# Fitting a minibinder to a methylmalonyl-CoA epimerase

A tryptophan on a loop, flanked by a leucine and an aspartate, is the landmark of this site. It belongs to our target, a methylmalonyl-CoA epimerase from Planctomycetota, or possibly one domain of it.

Target sequence: MKILKIEHLGLACRSVEAAAKFYSEVLGLPIVARETLDDMKLKVVKVRTGESVLELLEPMDGEPVISKFLATRGEGIHHVCLEVEDIREAIRELKAKGYSPLWDEPKVGAGGKWVTFLRPKDTFGVLLELNQER

Starting minibinder, 77 residues: QSAYELVEIRPAEGSPNSLELRFNRPIPPEAEPYLAAHFAFDFDDDDFAEYDADIEPSPDDPRVLVATFEEDDDDRR

Modelled complex:
């Protein structure tokens, strides 16, 4: 498989506006998106650094995913996403090497991209996402 | 209210190794993989470390994710 770059890091935050102020005003990185995803109960701020994005993620009341991460691990990196050239080839190669991604076929995720995940028990504790442009 | 919530977890009918994760609203397609990964790996952590959980949307209900656990060397109880 060919890994092209770190496409984004998902950062669990108690307050995305406080975190965004640090990354934009103190580190000087541009904010490229602000979204309130009512259906997902998430506030999202995206900050660009080079070819990569820092996705700042704040849970609203009732959000299960980031809330649990914050409660058990605190603020920090929730997941890492690597962009691959060919996600179906990557899945096949991983399986041939004895590593089962979450799905045999990629799913359509954020931004209309193909996505899959590796299991943290296989990646030394990293929630690792793979994506590909469709 | 446009937010969604997990409202029920129950055994899937006819499948002893599967759970239904029912939400109060249809799961947005772009959120489904993220939500599925979260619960799959939550089950893989701690109390379910000996299982691999695979999560797919239910073909019958857009509010439901079905978690299927692969038994390696542990009995289902």
């Amino acid at each position: 498989m060919k890994i092209l770059k770190i496409e984004h890091l998902g950062l669990a935050c108690r307050s995305v506006e406080a975190a965004a102020k640090f990354y934009s005003e103190v580190l000087g990185l541009p904010i490229v998106a602000r979204e309130t995803l009512d259906d997902m109960k998430l506030k999202v701020v995206k900050v660009r650094t080079g070819e990569s994005v820092l996705e700042l993620l704040e849970p609203m009341d009732g959000e299960p995913v980031i809330s649990k991460f914050l409660a058990t691990r605190g603020e920090g990196i929730h997941h890492v996403c690597l962009e691959v050239e060919d996600i179906r080839e990557a899945i096949r190669e991983l399986k041939a090497k004895g590593y089962s991604p979450l799905w045999d076929e990629p799913k359509v995720g954020a931004g209309g991209k193909w996505v899959t995940f590796l299991r943290p028990k296989d990646t030394f504790g990293v929630l690792l996402e793979l994506n590909q442009e469709r | 209210q446009s937010a969604y919530e997990l409202v029920e977890i129950r055994p899937a009918e006819g499948s002893p190794n599967s759970l239904e994760l029912r939400f109060n609203r249809p799961i947005p397609p772009e959120a489904e993989p993220y939500l599925a990964a979260h619960f799959a790996f939550d089950f893989d952590d701690d109390d379910f470390a000996e299982y691999d959980a695979d999560i797919e949307p239910s073909p019958d209900d857009p509010r439901v994710l079905v978690a299927t656990f692969e038994e390696d060397d542990d009995d289902r109880r």

Every structure and binding outcome here is computed rather than measured. Each variant makes replacements in the current lead, the best binder so far, beginning with the starting design.

## The binder's loops, first helix and third strand

Problem: The starting design has no reliable placement on the target, so its contacts are unknown. Will the loop replacements E5D and E30A let it engage more strongly?

Solution: No, about as strongly, by prediction. Shortening one acid and removing another leaves the placement unresolved, and we keep the starting design.

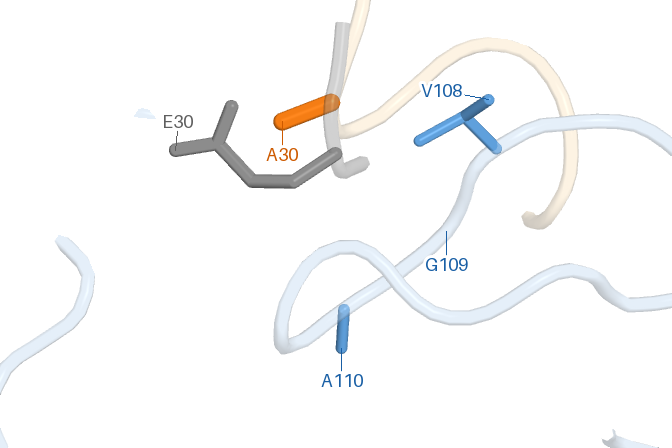
E30A near target V108, G109 and A110, with the old side chain gray, the new one orange and target residues blue. Dashes in these pictures mark polar contacts in a single prediction; some don't hold up in repeat predictions, and the text doesn't count them.

Problem: Would ordering A3L and Y4K in the opening loop, with F39R in the helix, give us a better binder?

Solution: No, a worse one is predicted. Two aromatic rings give way to positive charges, but we have no trustworthy contacts to explain the decline.

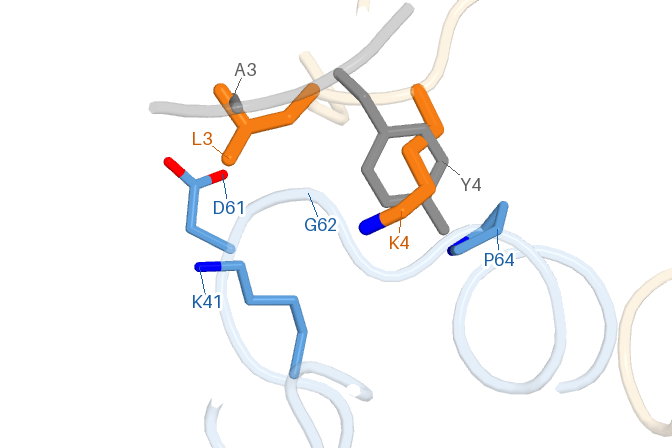
Y4K and A3L near target K41, D61, G62 and P64, with the old binder overlaid on the new pose.

Problem: Is binding better after E32D in the helix and D52Y in the third strand, or not?

Solution: It is predicted to be worse. The docking stays uncertain, so we can blame neither the shorter acid nor the new ring.

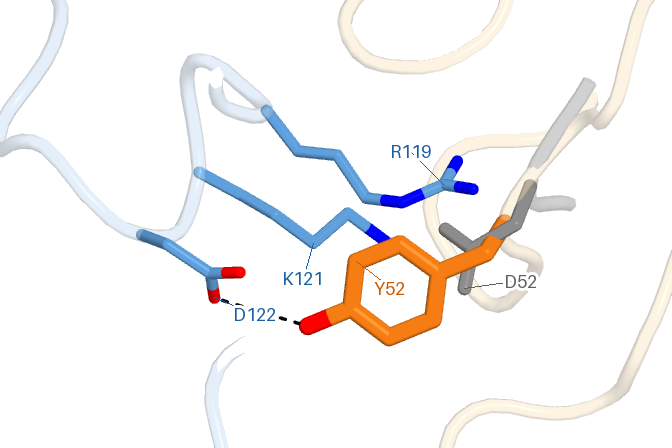
D52Y beside target R119, K121 and D122.

Problem: Does a variant with A36F and D45T, both in the helix, outperform the current lead?

Solution: No, it is expected to underperform. It gains bulk and sheds a charge without settling on the target.

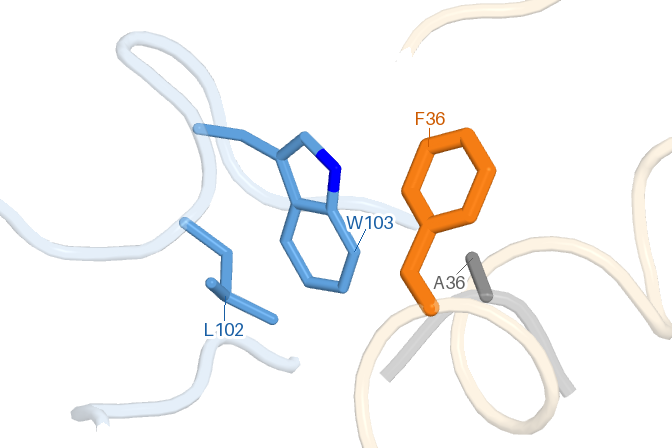
A36F beside target L102 and W103.

Problem: Will two loop tryptophans, Y4W and E30W, strengthen the binder's hold?

Solution: No, the modelled hold is about the same and the placement still doubtful. Neither is kept.

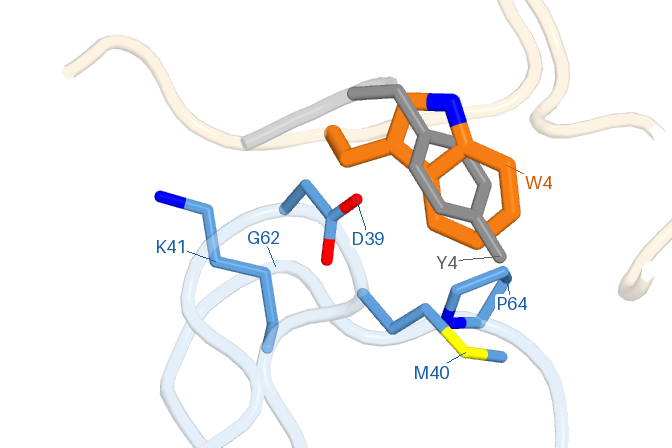
Y4W near target D39, M40 and K41.

Problem: Would E30F alone give us a better binder than we have now?

Solution: No, a worse one, as computed. Alanine and tryptophan here came in neutral variants, but each had a companion replacement, so no rule about size follows.

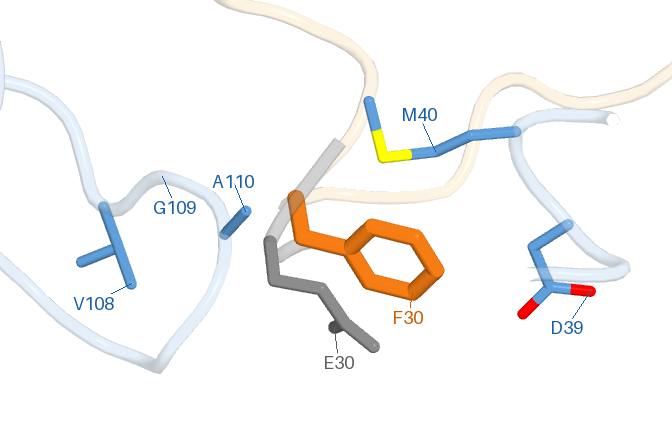
E30F near target D39, M40 and V108.

Problem: Is binding better after A37I puts a branched side chain in the helix?

Solution: No, predicted binding is worse. Isoleucine generally suits helices less well than alanine, but without dependable contacts the cause stays open.

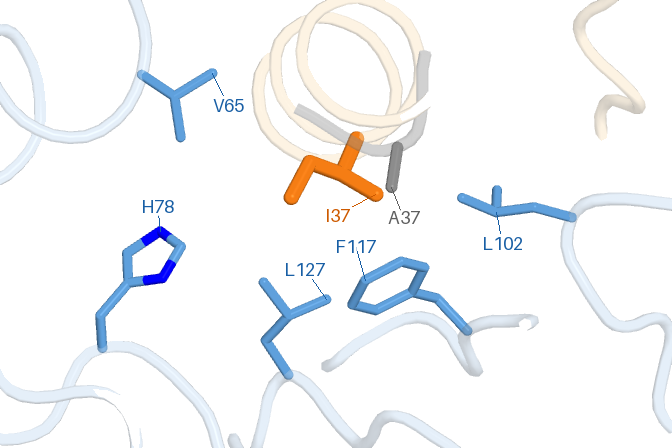
A37I among target V65, L102, F117 and L127.

Problem: Does the helix variant with P33H and H38Y outperform the current lead?

Solution: No, it underperforms in the prediction, again with no clear docking to explain why. The starting design remains the current lead.

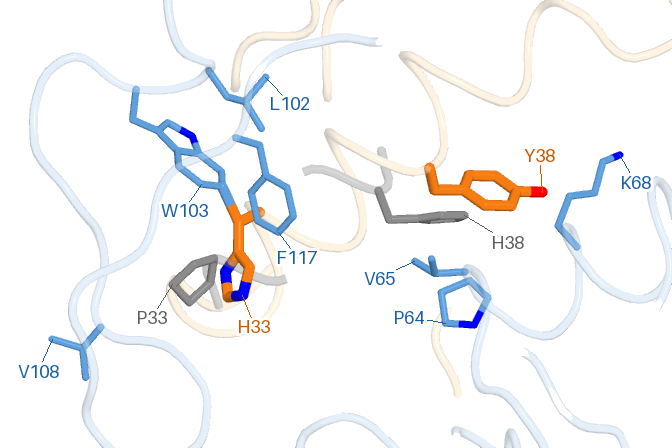
P33H and H38Y near target V65, K68, W103 and F117.

## Around target R119, K121 and D122

Problem: Will D44E in the helix and D74R in the tail, where neither aspartate has known contacts, let the binder engage more strongly?

Solution: Yes, stronger engagement is predicted, and this becomes the current lead. Binder E44 lies against target R119 and K121, forming salt bridges with both, perhaps thanks to its longer reach. Binder R74 pairs with target D122 and touches K121, despite the like charges of target R119 and K121. Either replacement could be responsible.

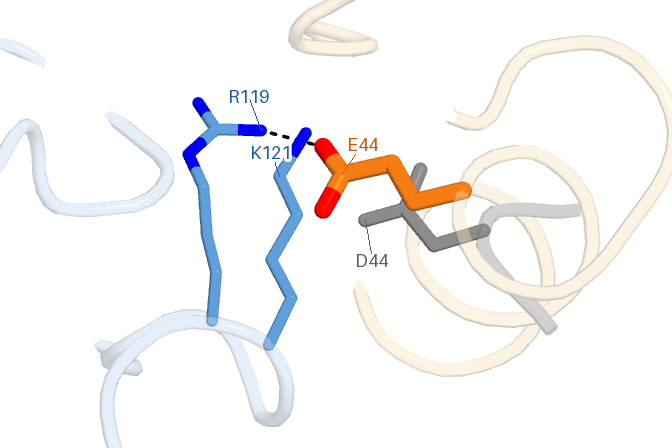
D44E beside target R119 and K121.

Problem: Binder A49 grazes target K121, while binder R74 pairs with target D122. Would ordering A49D with R74Y give us a better binder?

Solution: No, a far worse one is predicted, with no reliable placement. Losing the arginine's salt bridge is a plausible cause, though this variant cannot separate the two replacements.

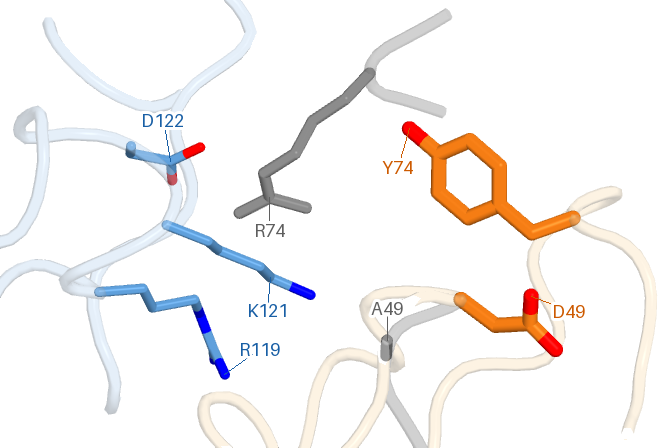
R74Y and A49D near target R119, K121 and D122, with the variant overlaid on the earlier pose.

Problem: The backbone of binder A53 hydrogen-bonds to target R119, and binder E71 has no lasting partner. Is binding better after the strand replacements A53V and E71P, or not?

Solution: Better, the prediction says, and both carry forward. V53 keeps the backbone bond, and P71 makes no steady contact. Binder D52 gains a salt bridge to target R119 and the backbone of binder A49 bonds to target K121, which loses its bridge to binder E44. The benefit seems indirect, perhaps because valine favors strands.

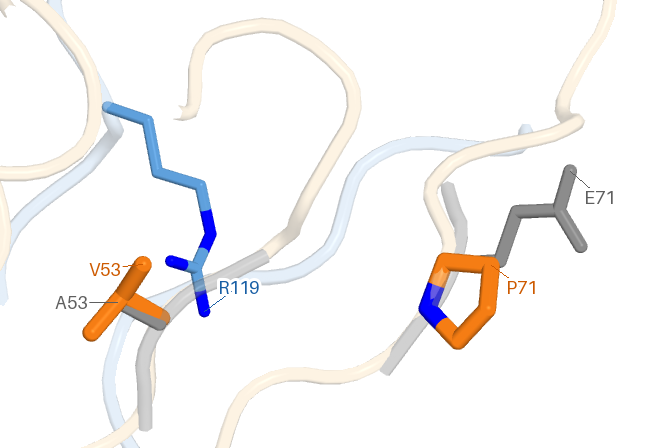
A53V and E71P with target R119.

Problem: Binder E44 rests against target R119 and K121, forming a salt bridge with the arginine. Does the E44V variant outperform the current lead?

Solution: No, it is predicted to underperform badly, and its placement becomes uncertain. Valine is short and uncharged, and the original aspartate was charged but short, suggesting that this position needs both charge and reach.

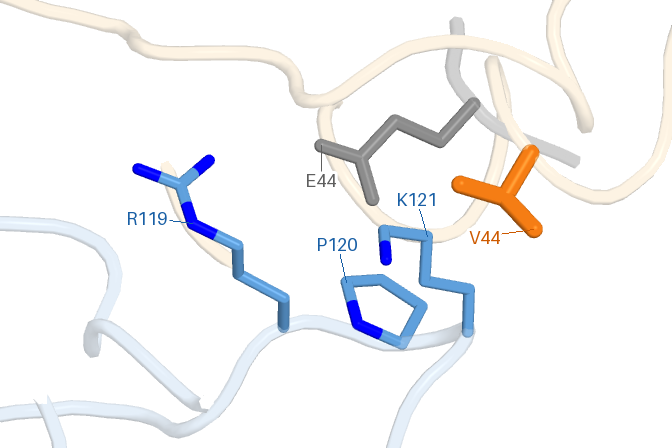
E44V beside target R119, P120 and K121.

## The edges, near target D39, K41 and Y99

Problem: Binder P28, in a loop, leans on target D39. Will P28S let the binder engage more strongly?

Solution: Yes, far more strongly as modelled, so we keep it. The serine hydrogen-bonds to target D39, which also gains a hydrogen bond from binder Y4, plus a salt bridge and a bond to its backbone from binder R25. A hydroxyl suits a carboxylate, and removing proline may free the loop to bring other partners close.

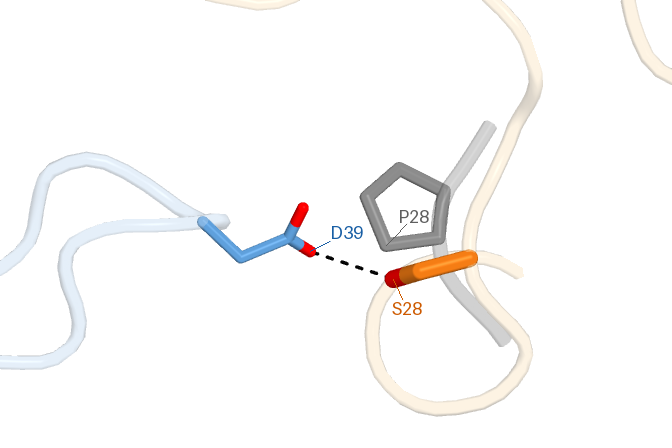
P28S beside target D39.

Problem: Binder A3 touches target K41 and G62, and binder H38 touches target V65 and K68. Would A3P with H38F be a better binder to order?

Solution: No, it is expected to be far worse. Both new residues keep those neighbors, while binder R25 loses its bond to the backbone of target D39. The contacts do little to explain so large a drop.

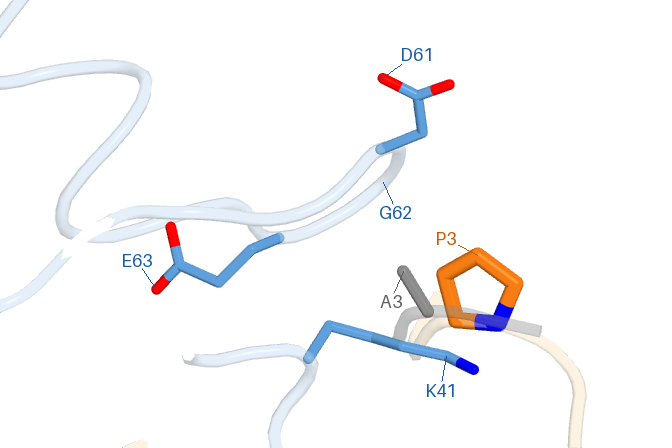
A3P near target K41, D61, G62 and E63.

Problem: Binder A49 bonds through its backbone to target K121, and the binder's terminal R77 brushes target Y99. Is binding better after A49D and R77V?

Solution: Yes, predicted binding improves, and both join the current lead. V77 nestles against target K97 and uses its backbone to hydrogen-bond to target Y99 and the K97 backbone. Binder R74 and R76 settle against target S100 and Y99, respectively. D49 only skims target K121, so the tail may supply the gain. Since A49D is tolerated here, R74Y looks the likelier cause of the earlier collapse.

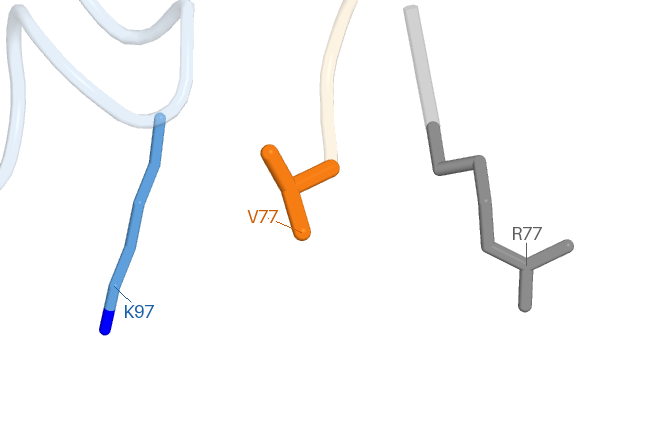
R77V beside target K97, with the old binder overlaid on the new pose.

## The hydrophobic patch around target W103 and F117

Problem: Binder Y34 touches target M40, G109 and F117 and hydrogen-bonds to the backbone of target A110. Binder F41 sits among target L102, F117, L118, R119, P120 and L127. Does a variant with Y34R and F41Y outperform the current lead?

Solution: No, it falls far behind in the prediction and has no dependable placement. Burying a charge or an extra hydroxyl in these largely nonpolar surroundings is probably costly, but either could be at fault.

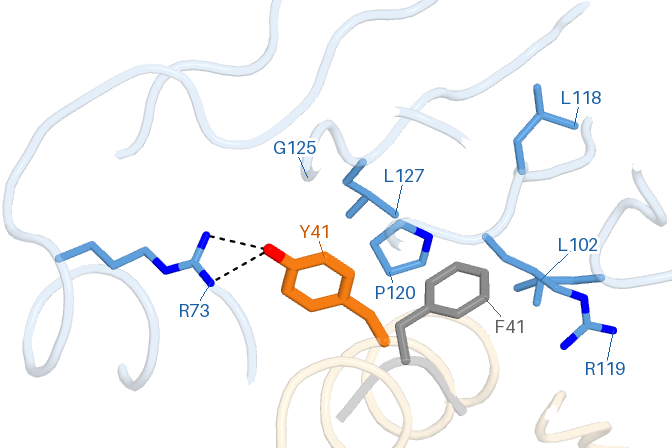
F41Y among target L102, L118, P120 and L127.

Problem: In the binder's helix, E32 pairs with target K107, A37 touches target F117, and D42 pairs with target K68. Will E32F, A37P and D42E strengthen engagement?

Solution: Yes, computed engagement is stronger, and all three are kept. F32 trades the salt bridge for packing against target W103 and K107, P37 reaches target L102 as well as F117, and E42 preserves the bridge to target K68. Binder Y34 gains target L42 while leaving G109 and A110. Fuller coverage of the hydrophobic patch may explain the gain, though no replacement is tested alone.

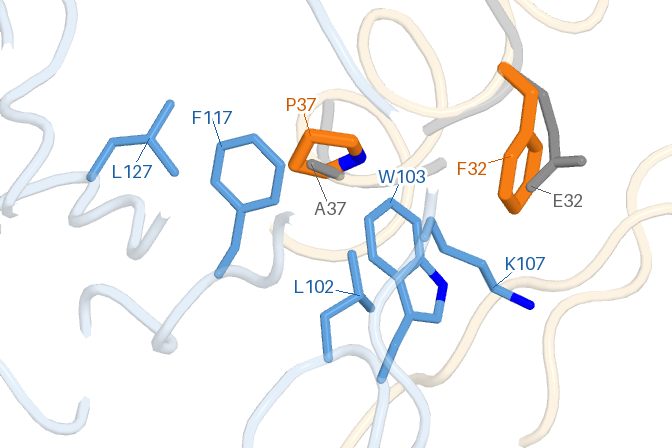
A37P and E32F near target L102, W103, K107 and F117.

## The whole interface

That variant is the best overall, with a confidently modelled interface and far better predicted binding than the start.

Final sequence: QSAYELVEIRPAEGSPNSLELRFNRPISPEAFPYLAPHFAFEFEDDDFDEYDVDIEPSPDDPRVLVATFEPDDRDRV

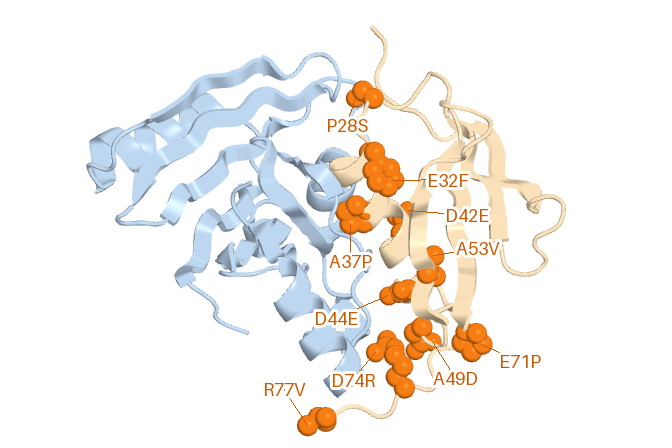
The final complex, with the target pale blue, the binder pale orange and side chains that differ from the start as orange spheres.

What does this target want? The predictions favor a nonpolar center, with binder F41 and P37 against target L102 and F117, binder F32 on target W103, and binder Y34 beside target M40. Around it they favor matched polar partners: a long acid at binder position 44 for target R119, supported by binder D52 and D54; an arginine at binder position 74 for target D122; and a small hydrogen-bond donor at binder position 28 for target D39. Backbone bonds from the binder's third strand and tail complete the interface.

The evidence is cleanest at binder positions 28 and 44, where single replacements argue against proline and valine, respectively. More tentatively, since these came in groups, the predictions disfavor removing the binder's R74, making its Y34 or F41 more polar, and exchanging its H38 for a larger aromatic ring.